# Exploring a nanobody interface with a Tail Collar domain protein

The target is a Tail Collar domain protein from Eubacteriales: METMLGEIELFPFTFVPRGWLLCNGQLLSIAQNQALYSLLRNSYGGDGRTTFALPNLLGTEPIPNTKFYIAIQGFYPTQG

The starting binder is a nanobody: EVQLVESGGGLVQAGGSLRLSCVASGITDFIDLAAWYRQPPGNERDWVATIILFSTIYADSVKGRFTVSRDNAKNTLYLQMNSLEPEDTATYYCWDPRRKIWGQGTLVTVSS

Modelled complex:
């Protein structure tokens, strides 16, 4: 497994890889994304009880015709 | 007010290494989303690397040679540059994409 949960990558805007979501500030269910929530909490929005938000990274891309996506599947990163 | 201040630039011989620093003042979340860019003499500003949450993303021209890191206690972003080449000669800037703020830059000159 090469993908780390919560990893962010640039992909062409016409490409949506399996297991990744667009970083557009969308809300996700905490119940369905508990591991990702433990990494992000509600730092980017959501009520922190049933929902949390992904970062909104639209307009920050360093390469034309790309978007930032976040991995919602993958191994859990080590933390201290 | 928010400021980004780069430092660590200088003259270095090809094959050498240099570490740049970018210190942010007036904010505490700079190091969660920040980038390095460089502007070679007479050219446009080029993206070098972005650090975002748990990820670091590099331009192909610097992959394997440059590493971004951070020190949360110092609110500082670092760019470690190894195996430097004359083509790496540029003014290096840190960039806050969220606030649209550039640092003033630090000059790196790589001589052969």
């Amino acid at each position: 497994m090469e993908t780390m949960l919560g990893e962010i990558e640039l992909f062409p805007f016409t490409f949506v890889p399996r297991g990744w979501l667009l970083c557009n500030g969308q809300l996700l269910s905490i119940a369905q994304n508990q591991a990702l929530y433990s990494l992000l909490r509600n730092s980017y929005g959501g009520d922190g009880r049933t929902t949390f938000a992904l970062p909104n990274l639209l307009g920050t891309e360093p390469i034309p015709n790309t978007k930032f996506y976040i991995a919602i599947q993958g191994f859990y990163p080590t933390q201290g | 007010e928010v400021q980004l201040v780069e430092s660590g630039g200088g003259l270095v011989q090809a094959g050498g290494s240099l570490r740049l620093s970018c210190v942010a003042s007036g904010i505490t979340d700079f190091i969660d989303l920040a980038a390095w860019y460089r502007q070679p003499p007479g050219n446009e500003r080029d993206w070098v690397a972005t650090i975002i949450l748990f990820s670091t993303i590099y331009a192909d021209s610097v992959k394997g040679r440059f590493t971004v890191s951070r020190d949360n206690a110092k609110n500082t972003l670092y760019l470690q540059m190894n195996s430097l080449e004359p083509e790496d000669t540029a003014t290096y800037y840190c960039w806050d994409p969220r606030r649209k703020i550039w640092g003033q830059g630090t000059l790196v000159t790589v001589s052969s």

The target site combines strand residues (Ile8, Glu9, Leu10, Phe68), helical residues (Leu39, Leu40) and loops carrying Tyr44, Leu57 and Thr60. Numbering runs sequentially along each chain, without an antibody scheme. Every structure and binding outcome here is computed, not measured.

Each step alters the best design so far, called the parent. Substitutions are always in the binder, and the residues they touch are the target's.

## 1. Ile52Leu

Q: Ile52 in CDR2 rests against the target's Ile8 and Leu57. What is the expected effect of Ile52Leu?

A: Binding is expected to fall sharply, and no reliable pose emerges. Leucine matches isoleucine in size, so the position of the branch probably matters.

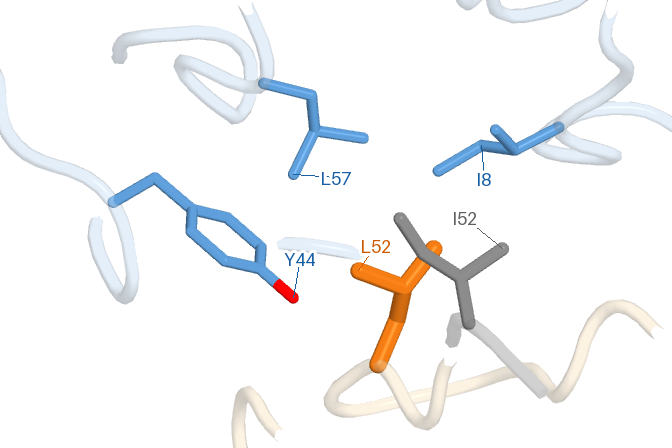
Ile52Leu, with the old side chain gray, the new one orange, and target Ile8, Tyr44 and Leu57 blue. Here and below, any dashes link polar atoms that lie close in one sampled model; only those that persist from model to model count as bonds in the text.

## 2. Leu53Val and Pro97Glu

Q: Leu53 in CDR2 touches target Ile8, Leu40 and Tyr44, while Pro97 in CDR3 meets Thr60. Do these substitutions weaken binding?

A: Yes, predicted binding is much weaker, with no dependable placement. Valine may underfill the hydrophobic patch, or glutamate may bring an unwelcome charge.

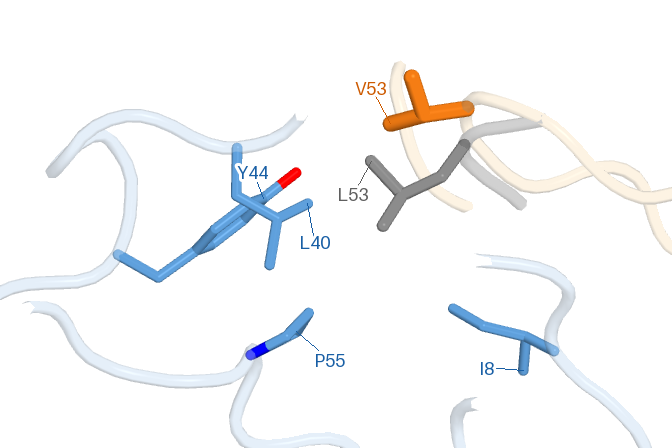
Leu53Val on the parent's pose, with target Ile8, Leu40, Tyr44 and Pro55.

## 3. Ser55Arg

Q: Ser55 in CDR2 lies against target Ile8 and hydrogen-bonds to its backbone. Does the binder attach better after Ser55Arg?

A: No, it is predicted to attach far less well, and its position is uncertain. Arginine probably cannot fit where little serine makes its bond.

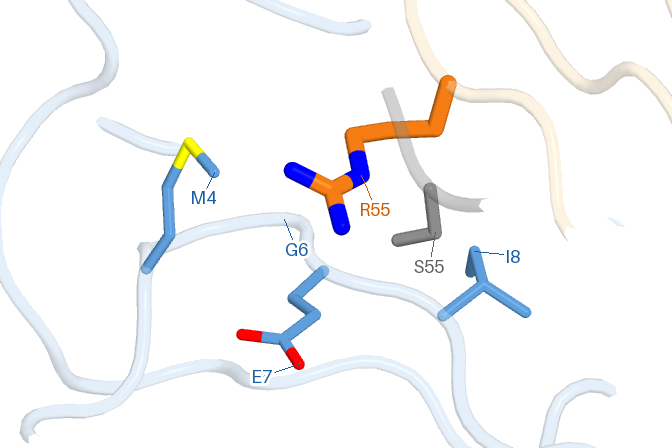
Ser55Arg beside target Met4, Gly6, Glu7 and Ile8.

## 4. Leu33Pro and Leu53Ile

Q: Leu33 in CDR1 touches target Leu57, and Leu53 meets Ile8, Leu40 and Tyr44. What should this pair do to binding?

A: Little change is expected, and the parent stays. Pro33 still touches Leu57, while Ile53 keeps Leu40 and Tyr44 but loses Ile8. The remaining hydrophobic packing seems sufficient.

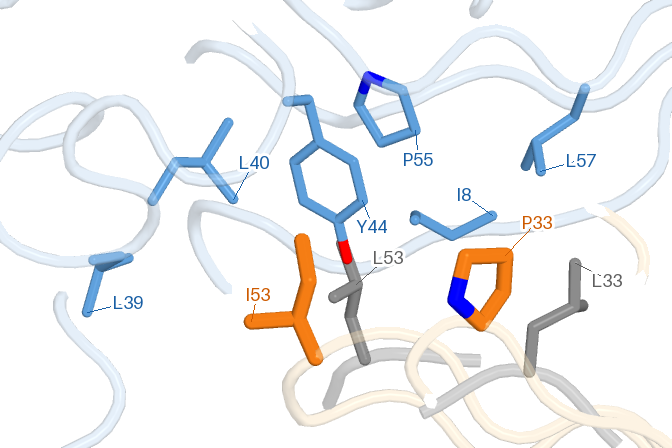
Leu53Ile and Leu33Pro with target Ile8, Leu40, Tyr44 and Leu57.

## 5. Thr50Ser, Leu53Phe and Pro97Met

Q: Thr50 in CDR2 grazes target Pro62 and Phe68, Leu53 sits among Ile8, Leu40 and Tyr44, and Pro97 meets Thr60. Is this variant weaker?

A: Yes, far weaker in the prediction, with no convincing pose. Phenylalanine may crowd the patch, though any of the substitutions could be responsible.

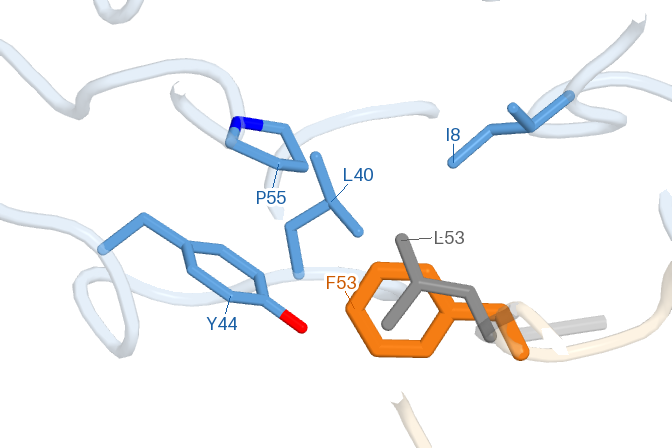
Leu53Phe with target Ile8, Leu40, Tyr44 and Pro55.

## 6. Ile52Val and Ile57Phe

Q: In CDR2, Ile52 touches target Ile8 and Leu57, and Ile57 touches Glu9 and Phe68. Does this pair improve attachment?

A: Yes, modelled attachment improves, and this becomes the parent. Both positions keep their partners, with Val52 adding Phe68 and Phe57 adding Ile8 and Leu10. Valine preserves isoleucine's branch near the backbone, and the ring covers more strand surface. Either could explain the gain.

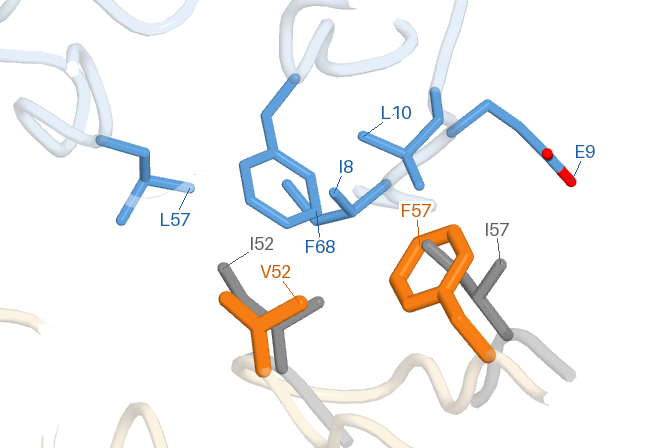
Ile57Phe and Ile52Val with target Ile8, Glu9, Leu10, Leu57 and Phe68.

## 7. Phe57Arg and Lys100Ile

Q: Phe57 covers target Ile8, Glu9, Leu10 and Phe68, while Lys100 in CDR3 has no lasting partner. What effect should we expect?

A: Greatly diminished binding is expected, and the binder finds no clear position. Despite nearby Glu9, this largely nonpolar surface may suit arginine poorly, although Lys100Ile could also contribute.

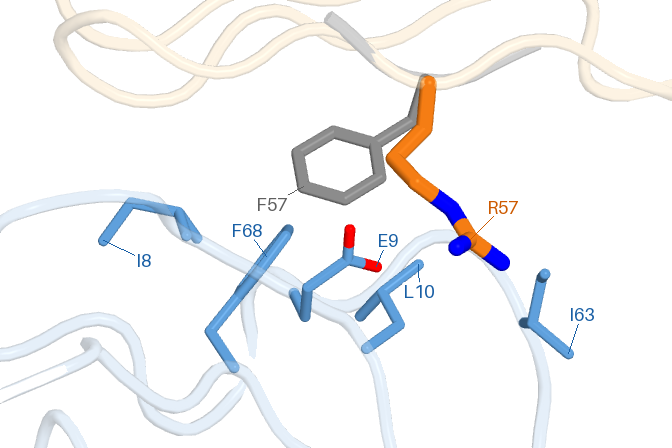
Phe57Arg on the parent's pose, with target Ile8, Glu9, Leu10 and Phe68.

## 8. Leu33Phe and Phe57Trp

Q: Leu33 now touches target Thr60, and Phe57 covers Ile8, Glu9, Leu10 and Phe68. Do larger side chains weaken binding?

A: No, predicted binding is about unchanged, so the parent stays. Trp57 keeps the same partners, and Phe33 reaches Tyr44, Pro55 and Leu57. The binder's Lys100 gains a hydrogen bond to the Gly59 backbone, while its Leu53 loses Tyr44. Gains and losses may cancel.

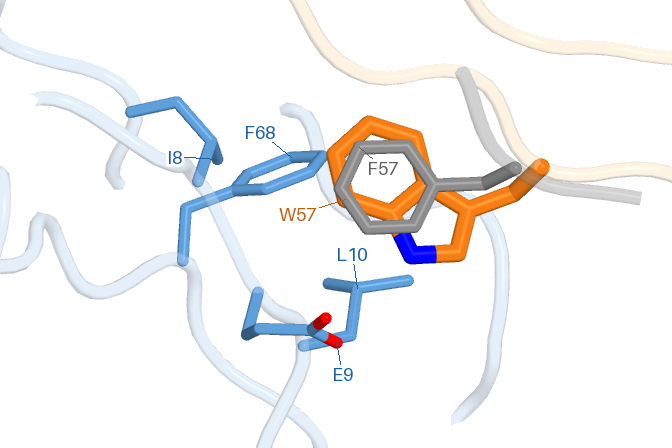
Phe57Trp with target Ile8, Glu9, Leu10 and Phe68.

## 9. Phe57Val

Q: Phe57 still covers that strand surface. Does the binder attach better with valine there?

A: Yes, it is predicted to attach better, and Val57 is carried forward. Valine only brushes Ile8, Glu9 and Leu10, so local contacts do not explain the gain. The binder's Phe54 picks up target Leu40, suggesting that CDR2 settles differently.

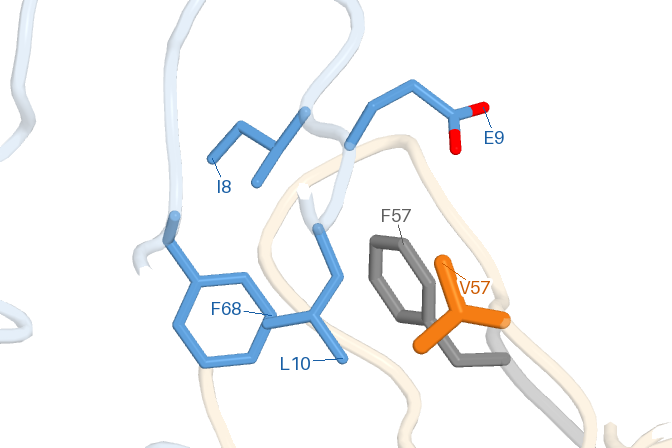
Phe57Val with target Ile8, Glu9, Leu10 and Phe68.

## 10. Phe54Ile, Arg98Leu and Lys100Arg

Q: Phe54 in CDR2 rests on target Leu39 and Leu40. In CDR3, Arg98 skims Tyr44, Asn56, Leu57 and Thr60, and Lys100 hydrogen-bonds to the Gly59 backbone. What is the expected effect?

A: A large loss of binding is expected. Ile54 touches Gly6 and Pro77 instead of the helix, Leu98 has no stable partner, and Arg100 only grazes Gly59. Losing the ring's packing or the hydrogen bond could be costly.

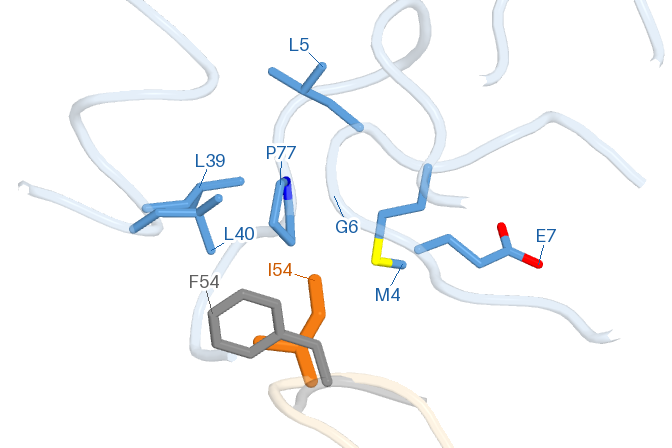
Phe54Ile with target Met4, Gly6, Leu39, Leu40 and Pro77.

## 11. Asp32Met, Leu53Trp and Pro97Val

Q: Asp32 in CDR1 hydrogen-bonds to target Tyr44, Leu53 touches Ile8, Tyr44 and Pro55, and Pro97 meets Thr60. Do these substitutions make a weaker binder?

A: Yes, computed binding is much weaker, without a trustworthy pose. Methionine cannot replace aspartate's hydrogen bond well, and tryptophan may be too bulky, but neither is tested alone.

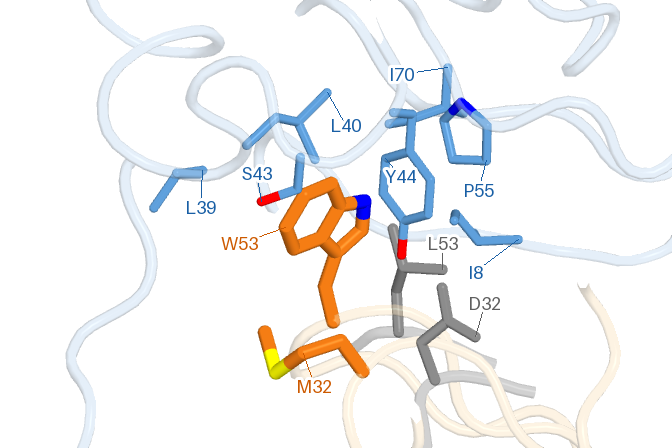
Leu53Trp and Asp32Met with target Ile8, Leu40, Tyr44 and Pro55.

## 12. Thr50Ile, Val52Thr and Leu53Gln

Q: Thr50 brushes target Pro62 and Phe68, Val52 touches Ile8 and Leu57, and Leu53 meets Ile8, Tyr44 and Pro55. Does attachment improve?

A: No, predicted attachment is far poorer, and the pose is unresolved. Polar groups at 52 and 53 probably pay for shedding water against a hydrophobic surface. Ile50 may add to the cost.

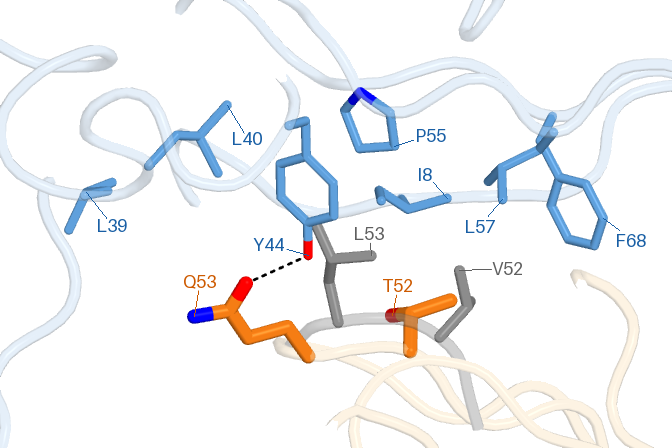
Val52Thr and Leu53Gln with target Ile8, Tyr44, Pro55 and Leu57.

## 13. Thr50Ile and Lys100Asp

Q: Thr50 lightly touches target Pro62 and Phe68, and Lys100 bonds to the Gly59 backbone. How should binding respond?

A: It is expected to drop steeply, with no reliable arrangement of the chains. Aspartate cannot donate lysine's hydrogen bond, which may matter, as may extra bulk at 50.

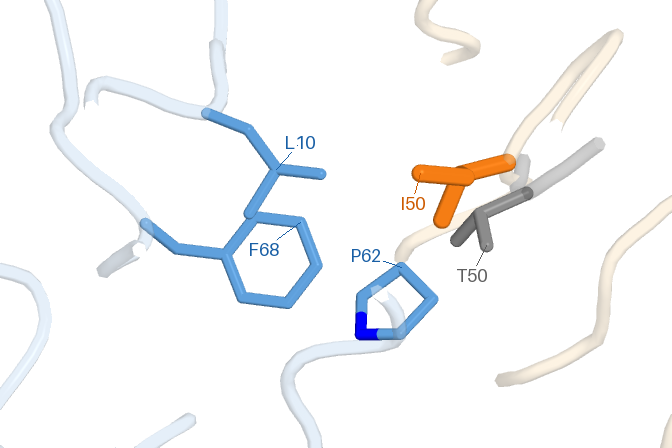
Thr50Ile with target Leu10, Pro62 and Phe68.

## 14. Leu33Asp, Thr50Leu and Phe54Pro

Q: Leu33 meets target Thr60, Thr50 skims Pro62 and Phe68, and Phe54 lies on Leu39 and Leu40. Is binding weaker after these changes?

A: Yes, it is predicted to be far weaker, and no pose is convincing. Plausible causes include charge at 33, crowding at 50, and proline removing the aromatic ring while constraining CDR2.

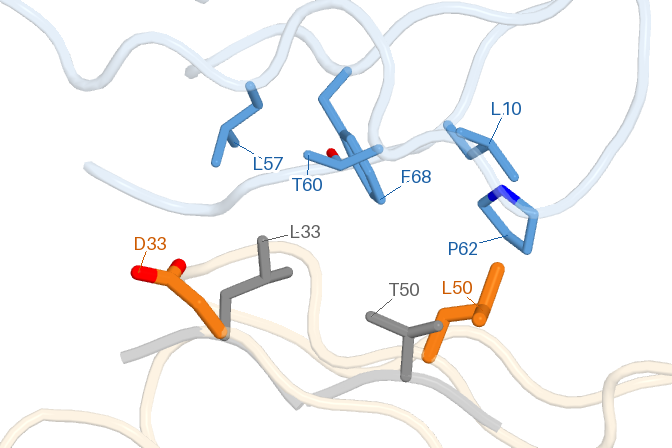
Thr50Leu and Leu33Asp on the parent's pose, with target Leu57, Thr60, Pro62 and Phe68.

## 15. Val57Phe, Pro97Leu and Lys100Arg

Q: Val57 grazes target Ile8, Glu9 and Leu10, Pro97 touches Thr60, and Lys100 bonds to the Gly59 backbone. Does this variant attach better?

A: Yes, modelled attachment is better, making this the parent. Phe57 lies against Glu9, Leu10 and Phe68, and Leu97 spans target Leu57 and Thr60. Arg100 touches Thr60 and hydrogen-bonds to the backbones of Asn56 and Leu58.

Elsewhere, binder Asp32 and Leu33 gain packing against Tyr44, with Leu33 leaving Thr60. Binder Leu53 trades Pro55 for Leu40, which Phe54 releases. Since valine alone outperforms phenylalanine in step 9, the CDR3 pair plausibly supplies the gain, though no substitution is isolated here.

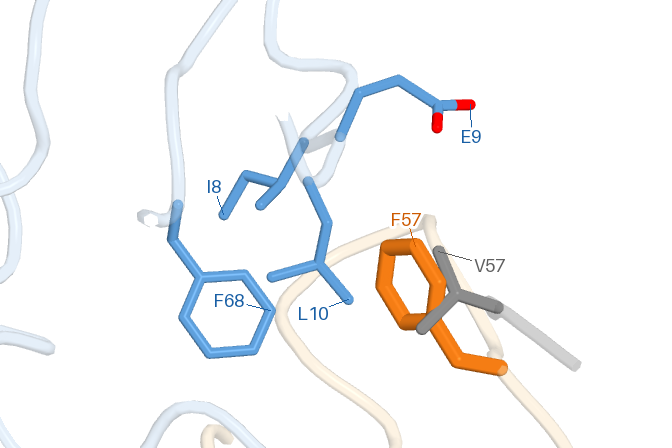
Val57Phe with target Ile8, Glu9, Leu10 and Phe68.

## 16. Asp32Tyr

Q: Asp32 both presses against target Tyr44 and hydrogen-bonds to it. What is the expected effect of Asp32Tyr?

A: It is expected to diminish binding. Tyr32 hardly reaches Tyr44, although binder Val52 gains Phe68. The short carboxylate seems a better partner for the target's tyrosine than another ring.

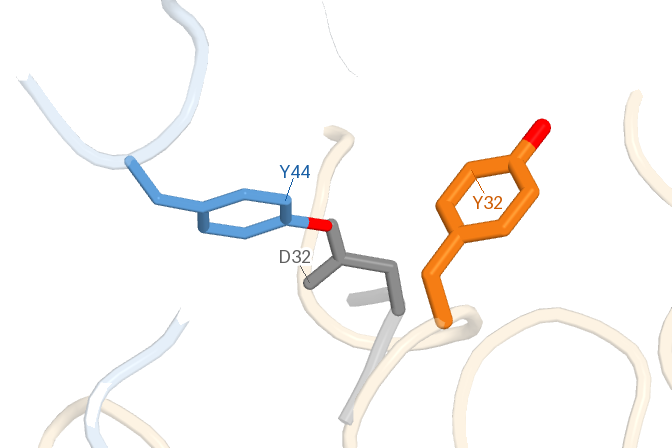
Asp32Tyr beside target Tyr44.

## 17. Leu33Ile, Leu53Val and Arg98Lys

Q: Leu33 touches target Tyr44 and Leu57, and Leu53 meets Ile8, Leu40 and Tyr44. Arg98 lies against Tyr44 and hydrogen-bonds to the Ser43 backbone. Do these substitutions weaken binding?

A: Yes, predicted binding is much weaker. Ile33 keeps its partners and adds Pro55, but Val53 loses Leu40 and Lys98 merely brushes Ser43. Binder Val52 gains Phe68, while Phe54 loses Pro77. Shorter reach at 53 and the loss of arginine's flat, hydrogen-bonding tip are both plausible causes.

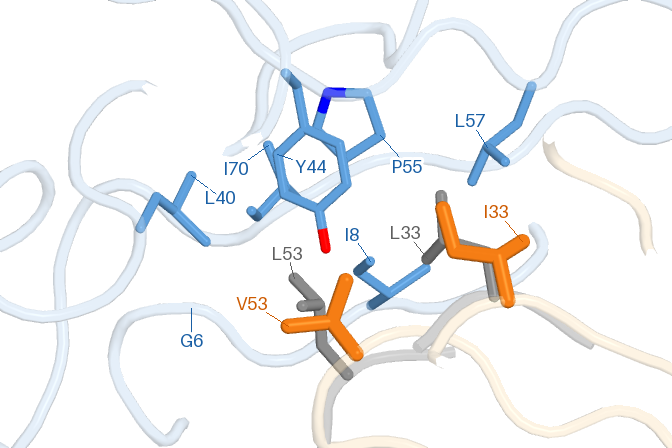
Leu53Val and Leu33Ile with target Ile8, Leu40, Tyr44, Pro55 and Leu57.

## What this target wants

The best design comes from step 15 and is predicted to bind far better than the start, with a confidently modelled interface. It carries Ile52Val, Ile57Phe, Pro97Leu and Lys100Arg.

Final sequence: EVQLVESGGGLVQAGGSLRLSCVASGITDFIDLAAWYRQPPGNERDWVATIVLFSTFYADSVKGRFTVSRDNAKNTLYLQMNSLEPEDTATYYCWDLRRRIWGQGTLVTVSS

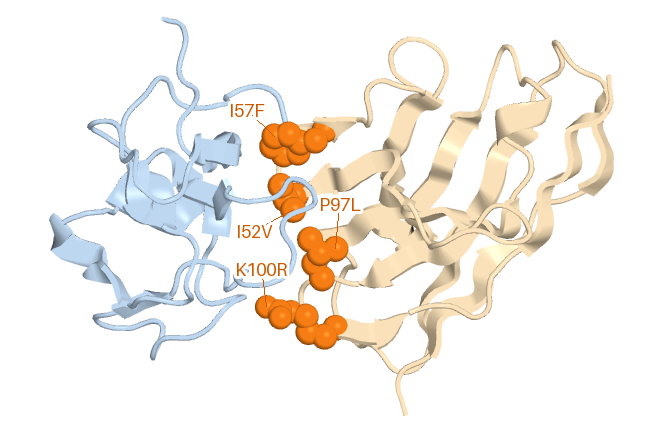
The final complex, with the target pale blue, the binder pale orange and side chains that differ from the start as orange spheres.

The predictions favor a closely fitted, hydrophobic CDR2 around target Ile8. That means valine or isoleucine at binder position 52, leucine or isoleucine at 53, and phenylalanine at 54, which finishes against Met4, Leu39 and Pro77. Ser55 supplies a hydrogen bond to the Ile8 backbone. Position 57 accepts nonpolar side chains of varied size, and more contact there is not always better.

Around that core, they favor binder Asp32, Leu33 and Arg98 gathering at target Tyr44, though 33 tolerates other nonpolar shapes. Leu97 and Arg100 engage the target loop from Asn56 to Thr60, supported by binder Trp95 on Thr60 and framework Trp47 on Pro62.

The clearest predicted penalties, each tested alone, come from Leu52, Arg55 and Tyr32. Combined substitutions also argue, less firmly, against polar residues at 52 and 53, valine or aromatic rings at 53, charge at 57, and replacing Thr50, Phe54 or Arg98.